# Mutating a helical minibinder against an Amycolatopsis helix-turn-helix protein

The starting design is a 68-residue minibinder that rests its third and fourth helices against a helix-turn-helix protein from Amycolatopsis. All structures and binding effects here are computed, and none comes from experiment.

Target: MSPAERAQLRATLGALLTAERLAGGWSVRRLARAAGLDRRTLQRLAAGTMRPREVTLHALASVLAVNDPGPLAARLLTAAGPSLRPNTDGAVRRRRHRAGLALVAGHRPLPSDLAERVRLHRTASAARAEAYGLLHRPGALDDPAVLDAIGQLLDESRQLHEQAGPAVVFRIGRHQIHAGWAG

Starting design: MLEEIIEKLKKEALKMTEEEFEELISGASIDELYSIAKVVVEVFKDSDDDDKRFDFLWIIWKKIKELR

Co-folded model of the target and the binder:
Amino acid sequence: MSPAERAQLRATLGALLTAERLAGGWSVRRLARAAGLDRRTLQRLAAGTMRPREVTLHALASVLAVNDPGPLAARLLTAAGPSLRPNTDGAVRRRRHRAGLALVAGHRPLPSDLAERVRLHRTASAARAEAYGLLHRPGALDDPAVLDAIGQLLDESRQLHEQAGPAVVFRIGRHQIHAGWAG
Amino acid sequence: MLEEIIEKLKKEALKMTEEEFEELISGASIDELYSIAKVVVEVFKDSDDDDKRFDFLWIIWKKIKELR
């Protein structure tokens, strides 16, 4: 695989991470903290300028997924492909030592009242993720209709977050799971 | 007016509050607001503050809607 093809894979993974972060209502700072990552590490992964480690992607999936991190982890690992760096004992130990452990699996199902609020917040965050997709089209803001579509999606997102109420934050082990718009 | 808005955004957007941004664009025409939207996207392009970028775009969109 050529250097250009590897760079494209990293860019694709970075876009997927950004889309999932936005769908979950996470800032870069809060997601990095929850996953036990340096904020700069997450910025580089999102920008496609850093090769990911498997343990790092598991940590991110554990924070970003609402119930079961397995499917999201698989999507992230597949997107990374040959760009993955091997885990080292030091890297695994650092992740276990820091909050937001990547290796925790098997989240419990949410209570039904929290599940409804989480679904509403995720729907709102999906509208922001769609706006992100529109914005990243070539020449997006050359067309006034695209700004109108983005604005409408963002407005709908705000209304849905408001309907769902406060952000949902709960703990599984040493992780915090977050959905919603918390500053 | 537009040139001043663009220069201030290029220097200060990352530190600017939503209220400061609303004040900055309060007198802008619809055509100027489309130009400002492009600048907002560019100044936040590599930033870790994606939420502020979208909040500023939403503010611009609201203003355009009010002026129509």

In helix 3, the binder's Y34, K38 and V41 cover the target's L135, L141, P144 and L147. Helix 4 lays F54, W58 and W61 along a stretch running from target R128 to R158, with salt bridges around them. Each candidate is made from the running best and compared with it.

## 1. D50P and F54L

In helix 4, binder D50 pairs with target R21, and F54 lies against target R128, A131, Y132, L135 and L154. Are these mutations a predicted gain, loss or wash?

Result: A gain, and both carry forward into the running best. P50 trades the salt bridge for contact with Y132, L54 keeps R128, Y132 and L154, and the backbone of binder D51 gains a hydrogen bond to R128. Leucine may let the helix settle more snugly, and proline is usually tolerated near a helix's start.

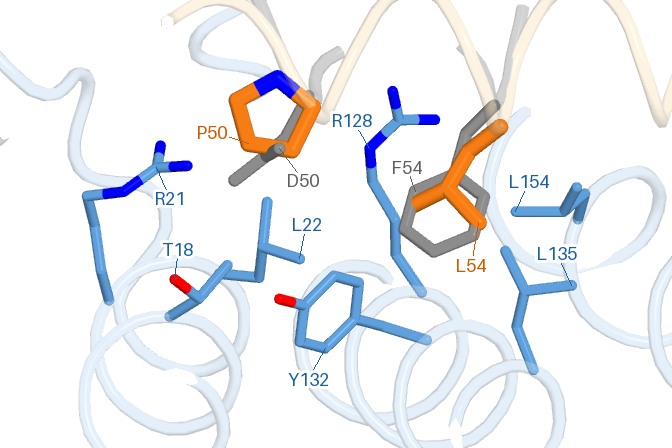
F54L and D50P near target R21, R128, Y132 and L154, with old side chains gray, new ones orange and target residues blue. The close-ups each come from a single predicted structure, whose polar contacts are dashed; the discussion ignores those that don't recur across predictions.

## 2. Y34F and L54W

Binder Y34 rests on target P144 and L147, while L54 meets R128, Y132 and L154. What is the verdict on predicted binding: tighter, looser or the same?

Result: Much looser, with no reliable placement of the binder. Y34F removes only a hydroxyl, so the likelier cause is tryptophan overfilling the site at 54.

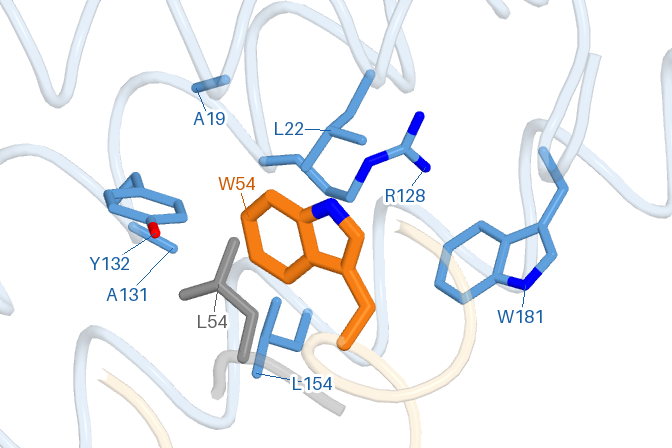
L54W among target L22, R128, Y132, L154 and W181.

## 3. D48N and P50D

Binder D48, in a loop, hydrogen-bonds to target Q43, and P50 touches Y132. Does this pair weaken predicted binding?

Result: No, it looks unaffected, and the running best stays. N48 only grazes Q43, while D50 recovers the salt bridge to target R21. This hints that F54L supplied the earlier gain, though D48N clouds the comparison.

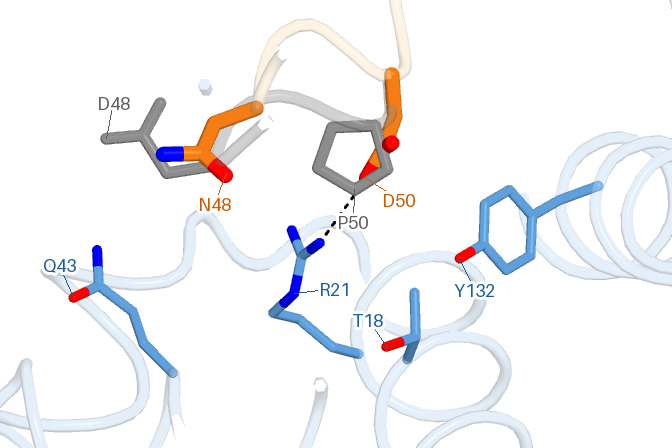
P50D and D48N with target T18, R21, Q43 and Y132.

## 4. A37M, K38L, D55S and I64V

Binder A37 and I64 brush target L147, and A37 also brushes L141. K38 lies along L141 and pairs with D142, while D55 pairs with R128 and R158. Should we expect a gain, a loss or a wash?

Result: A large predicted loss, leaving the binder's position uncertain. Removing charged partners on both helices could explain it, as could crowding by methionine.

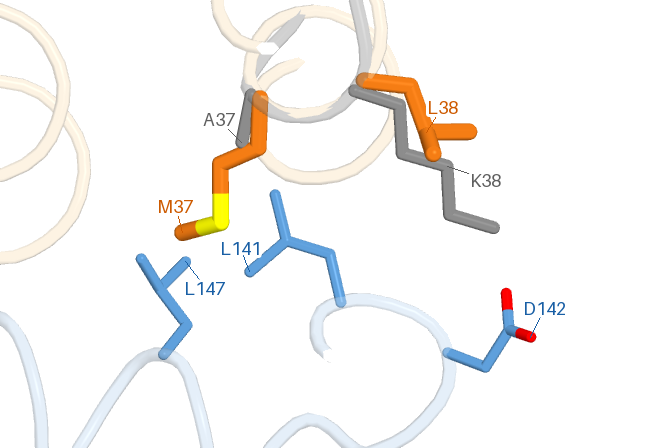
K38L and A37M overlaid on the earlier design's pose, beside target L141, D142 and L147.

## 5. Y34N, P50T, D55N and W61R

Binder Y34 covers target P144 and L147, P50 meets Y132, and D55 bridges R128 and R158. W61 spreads over target D148, G151, Q152 and D155. Is modelled binding tighter, looser or the same?

Result: Far looser, and no dependable complex emerges. Asparagine resembles aspartate but lacks the charge to pair with the arginines. That may matter, although two aromatic contacts disappear at the same time.

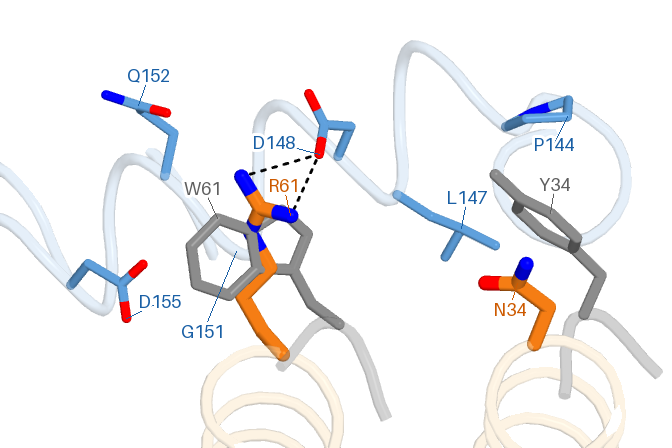
W61R and Y34N near target P144, L147, D148 and D155.

## 6. F21L and W61S

Binder F21, in helix 2, makes no lasting target contact, while W61 covers the surface around target G151. Do these mutations weaken predicted binding?

Result: No, it is about level, and neither is kept. S61 just reaches L147 and G151, and binder W58 loses its packing against D155. Meanwhile binder Y34 hydrogen-bonds to D148, A37 settles against L147, and K65 pairs with D155. These contacts seem to compensate for the missing ring.

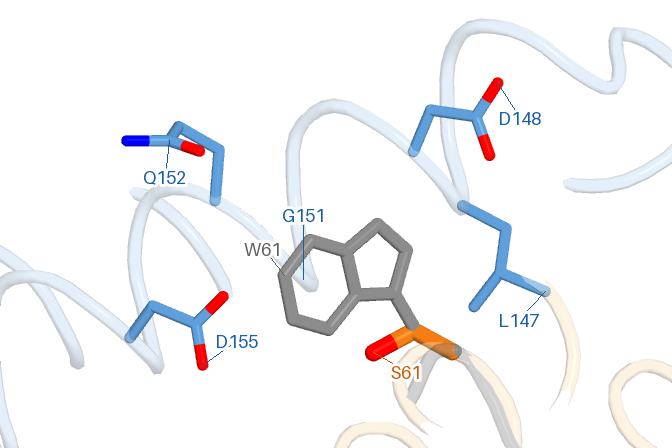
W61S facing target L147, D148, G151 and D155.

## 7. Y34W and W61K

Binder Y34 sits against target P144 and L147, and W61 lies between the acids D148 and D155. As a quick check, is the prediction a gain, loss or wash?

Result: A heavy loss, without a trustworthy pose. Nearby acids do not guarantee a home for lysine. A long, charged chain may fit poorly over G151, or the larger ring at 34 may be responsible.

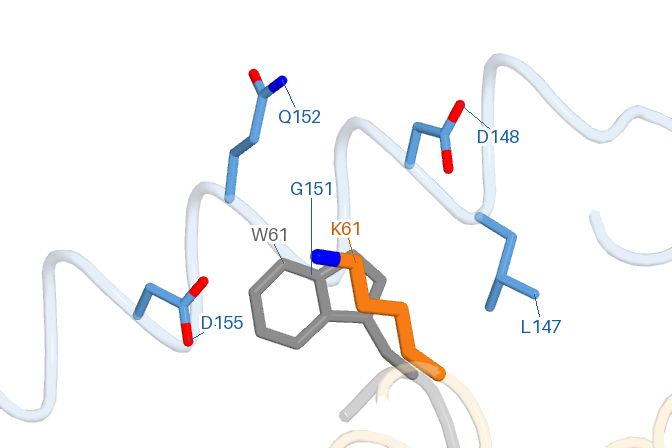
W61K near target D148, G151, Q152 and D155.

## 8. E18H and V41W

Binder E18, in helix 2, forms a salt bridge with target R158, and V41, in helix 3, touches L141. Is binding predicted to be tighter, looser or the same?

Result: Looser. H18 loses the bridge. W41 reaches target Y132, L135, H136 and L141, but binder R53 leaves L135 and W61 leaves D148. The bulky ring may gain its contacts by pushing helix 4 out of place.

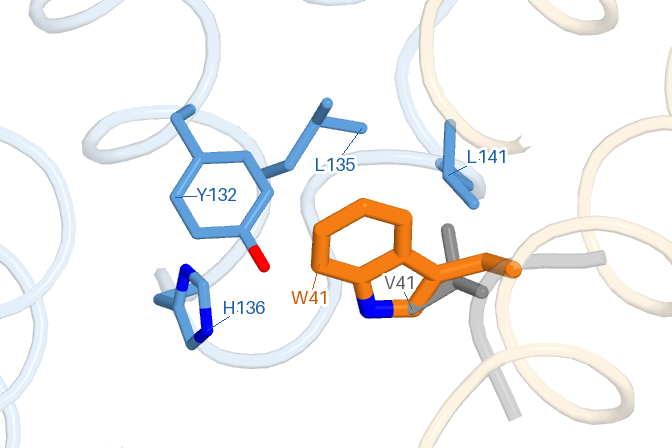
V41W against target Y132, L135, H136 and L141.

## 9. K38E and R68M

Binder K38 touches target L141 and pairs with D142, and the terminal R68 pairs with D148. Do these mutations weaken predicted binding?

Result: Yes, they do. E38 still touches L141 but puts a negative charge beside D142, and M68 finds no stable partner. Binder W61 and K65 pick up a hydrogen bond and a salt bridge to D148, apparently too little to offset the repulsion and lost pairs.

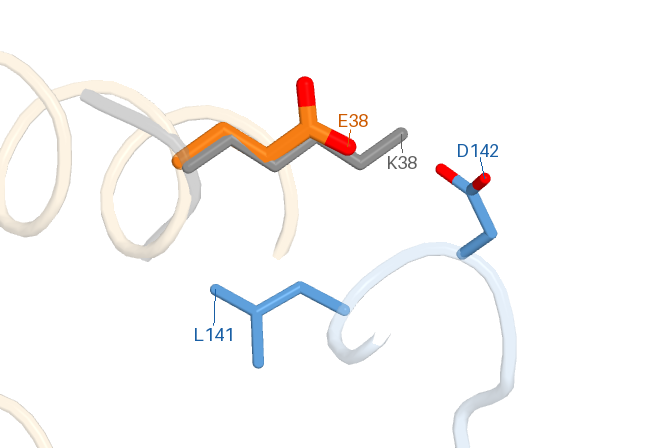
K38E beside target L141 and D142.

## 10. I6K, Y34S, R53P and K63A

Binder Y34 contacts target P144 and L147, and R53 leans on L135. I6 and K63 have no regular target partners. Is the computed effect a gain, loss or wash?

Result: A wash, so the running best stands. None of the new residues holds onto the target, while binder W61 gains a hydrogen bond to D148. The old side chains at 34 and 53 appear dispensable here. The contacts do not explain why a proline within helix 4 is tolerated.

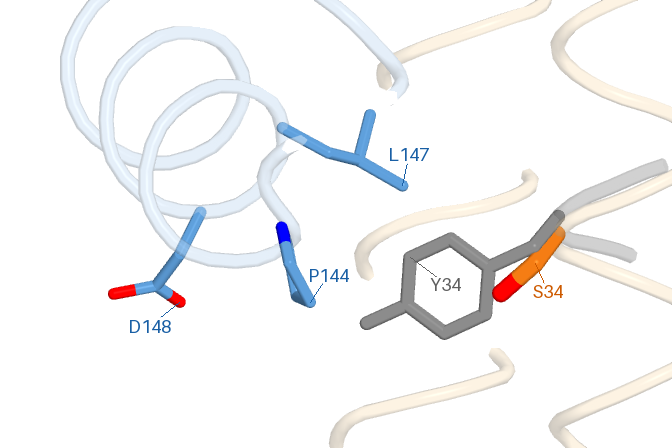
Y34S near target P144, L147 and D148.

## 11. Y34R, L54Q, L57P and R68K

Binder Y34 meets target P144 and L147, and R68 pairs with D148. L54 sits among R128, Y132 and L154, and L57 contacts L135 and L147. What is the predicted verdict: tighter, looser or the same?

Result: Much looser, with no convincing binding arrangement. Glutamine brings a polar group into a largely hydrophobic site, and proline may kink the middle of helix 4. Either could be enough.

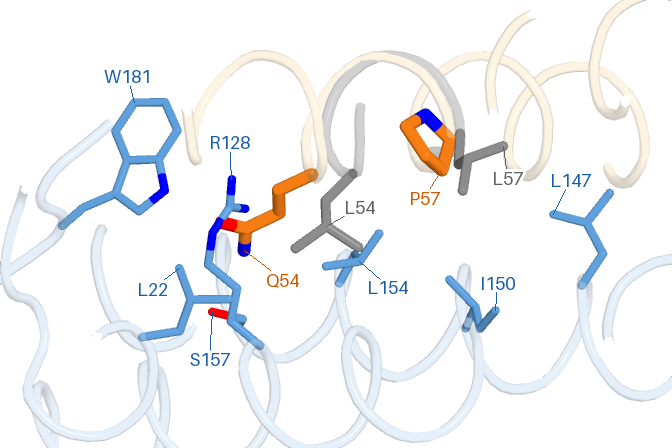
L54Q and L57P superimposed on the earlier design's pose, near target R128, L147 and L154.

## 12. K10R, V43A, R53L and W61T

Binder K10 and V43 make no consistent target contact. R53 touches target L135, and W61 covers D148, G151, Q152 and D155. Does this set weaken predicted binding?

Result: No, it strengthens it, and all four mutations join the running best. T61 fits against L147 and G151, L53 skims Y132 and L135, and R10 and A43 remain off the interface.

As with serine at 61, binder Y34 bonds to D148, A37 meets L147, and K65 pairs with D155. The binder's E18 bridge to R158 and W58 packing against D155 are lost. Threonine's extra methyl may supply packing that serine lacks, but no candidate isolates it.

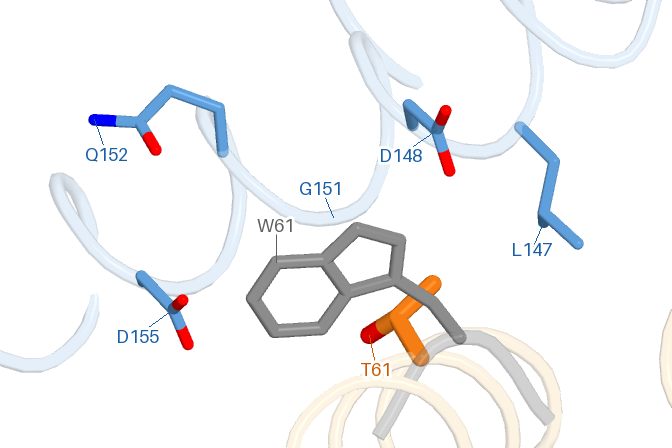
W61T opposite target L147, D148, G151 and D155.

## 13. A37K, K38N, D55Q and R68N

Binder A37 nestles against target L147. K38 pairs with D142, D55 with R128 and R158, and R68 with D148. Is this a predicted gain, loss or wash?

Result: A large loss, and the binder has no well-defined position. Neutral amides cannot replace the salt bridges, and lysine probably suits the close contact with L147 poorly.

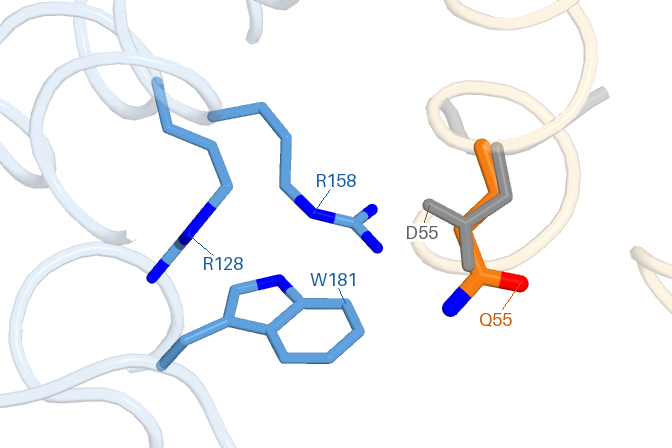
D55Q near target R128, R158 and W181.

## 14. M1G and L14P

Neither binder M1, at the chain's start, nor L14, in helix 1, maintains contact with the target. Is modelled binding tighter, looser or the same?

Result: About the same, and neither is adopted. The new residues also stay clear of the target, which probably explains the indifference.

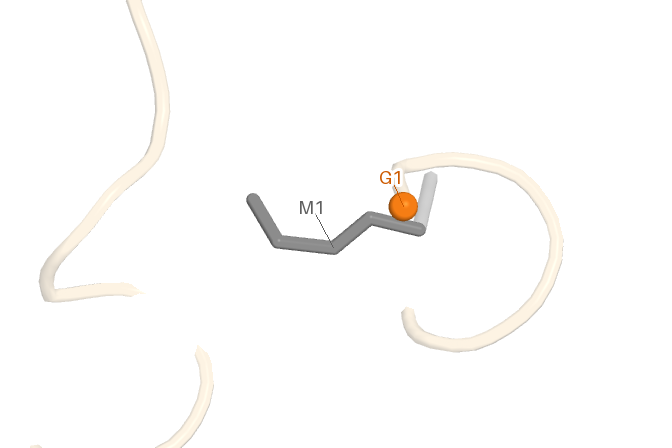
M1G, with no target residue close enough to draw.

## 15. A37L, K38L, D48N and R68D

Binder A37 touches target L147, and D48 grazes Q43. K38 and R68 pair with target D142 and D148. Do these mutations weaken predicted binding?

Result: Yes, greatly, and no credible pose remains. D48N was tolerated earlier, so suspicion falls on crowding at 37, the lost charge at 38 and a negative charge facing D148.

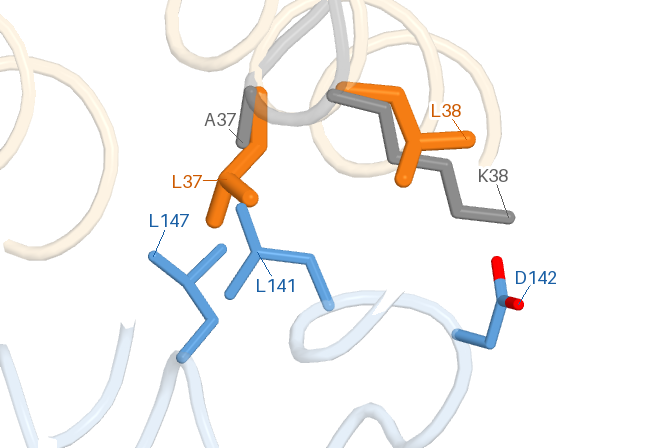
K38L and A37L placed on the earlier design's pose, beside target L141, D142 and L147.

## What this target wants

The overall best is candidate 12, carrying K10R, V43A, D50P, R53L, F54L and W61T. Its interface is modelled with confidence, and it is predicted to bind far better than the start.

Final design: MLEEIIEKLRKEALKMTEEEFEELISGASIDELYSIAKVVVEAFKDSDDPDKLLDFLWIITKKIKELR

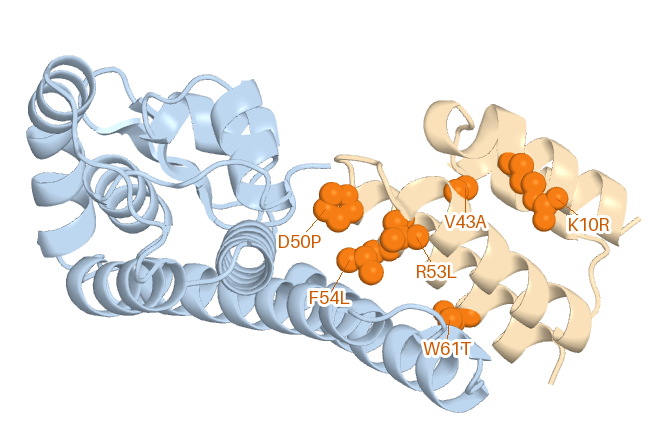
The final complex, with the target pale blue, the binder pale orange and side chains that differ from the start as orange spheres.

The predictions favor compact side chains where the helices meet: binder L54 against target Y132 and L154, T61 over L147 and G151, A37 against L147, and V41 against L135 and L141. Binder W58 rests on L154 and R158 and hydrogen-bonds to D155, though it is never varied.

They also favor matched charges around this core. Acids at binder 51 and 55 face target R128, with 55 also reaching R158. Basic residues at binder 38, 65 and 68 face target D142, D155 and D148. Binder positions 48, 50 and 53 look more forgiving, and 34 tolerates serine.

The mutations to avoid, judging from predictions that each combine several, are tryptophan at 41 or 54, anything larger at 37, glutamine at 54, proline at 57, long basic residues at 61, and loss or reversal of charge at 38, 55 or 68.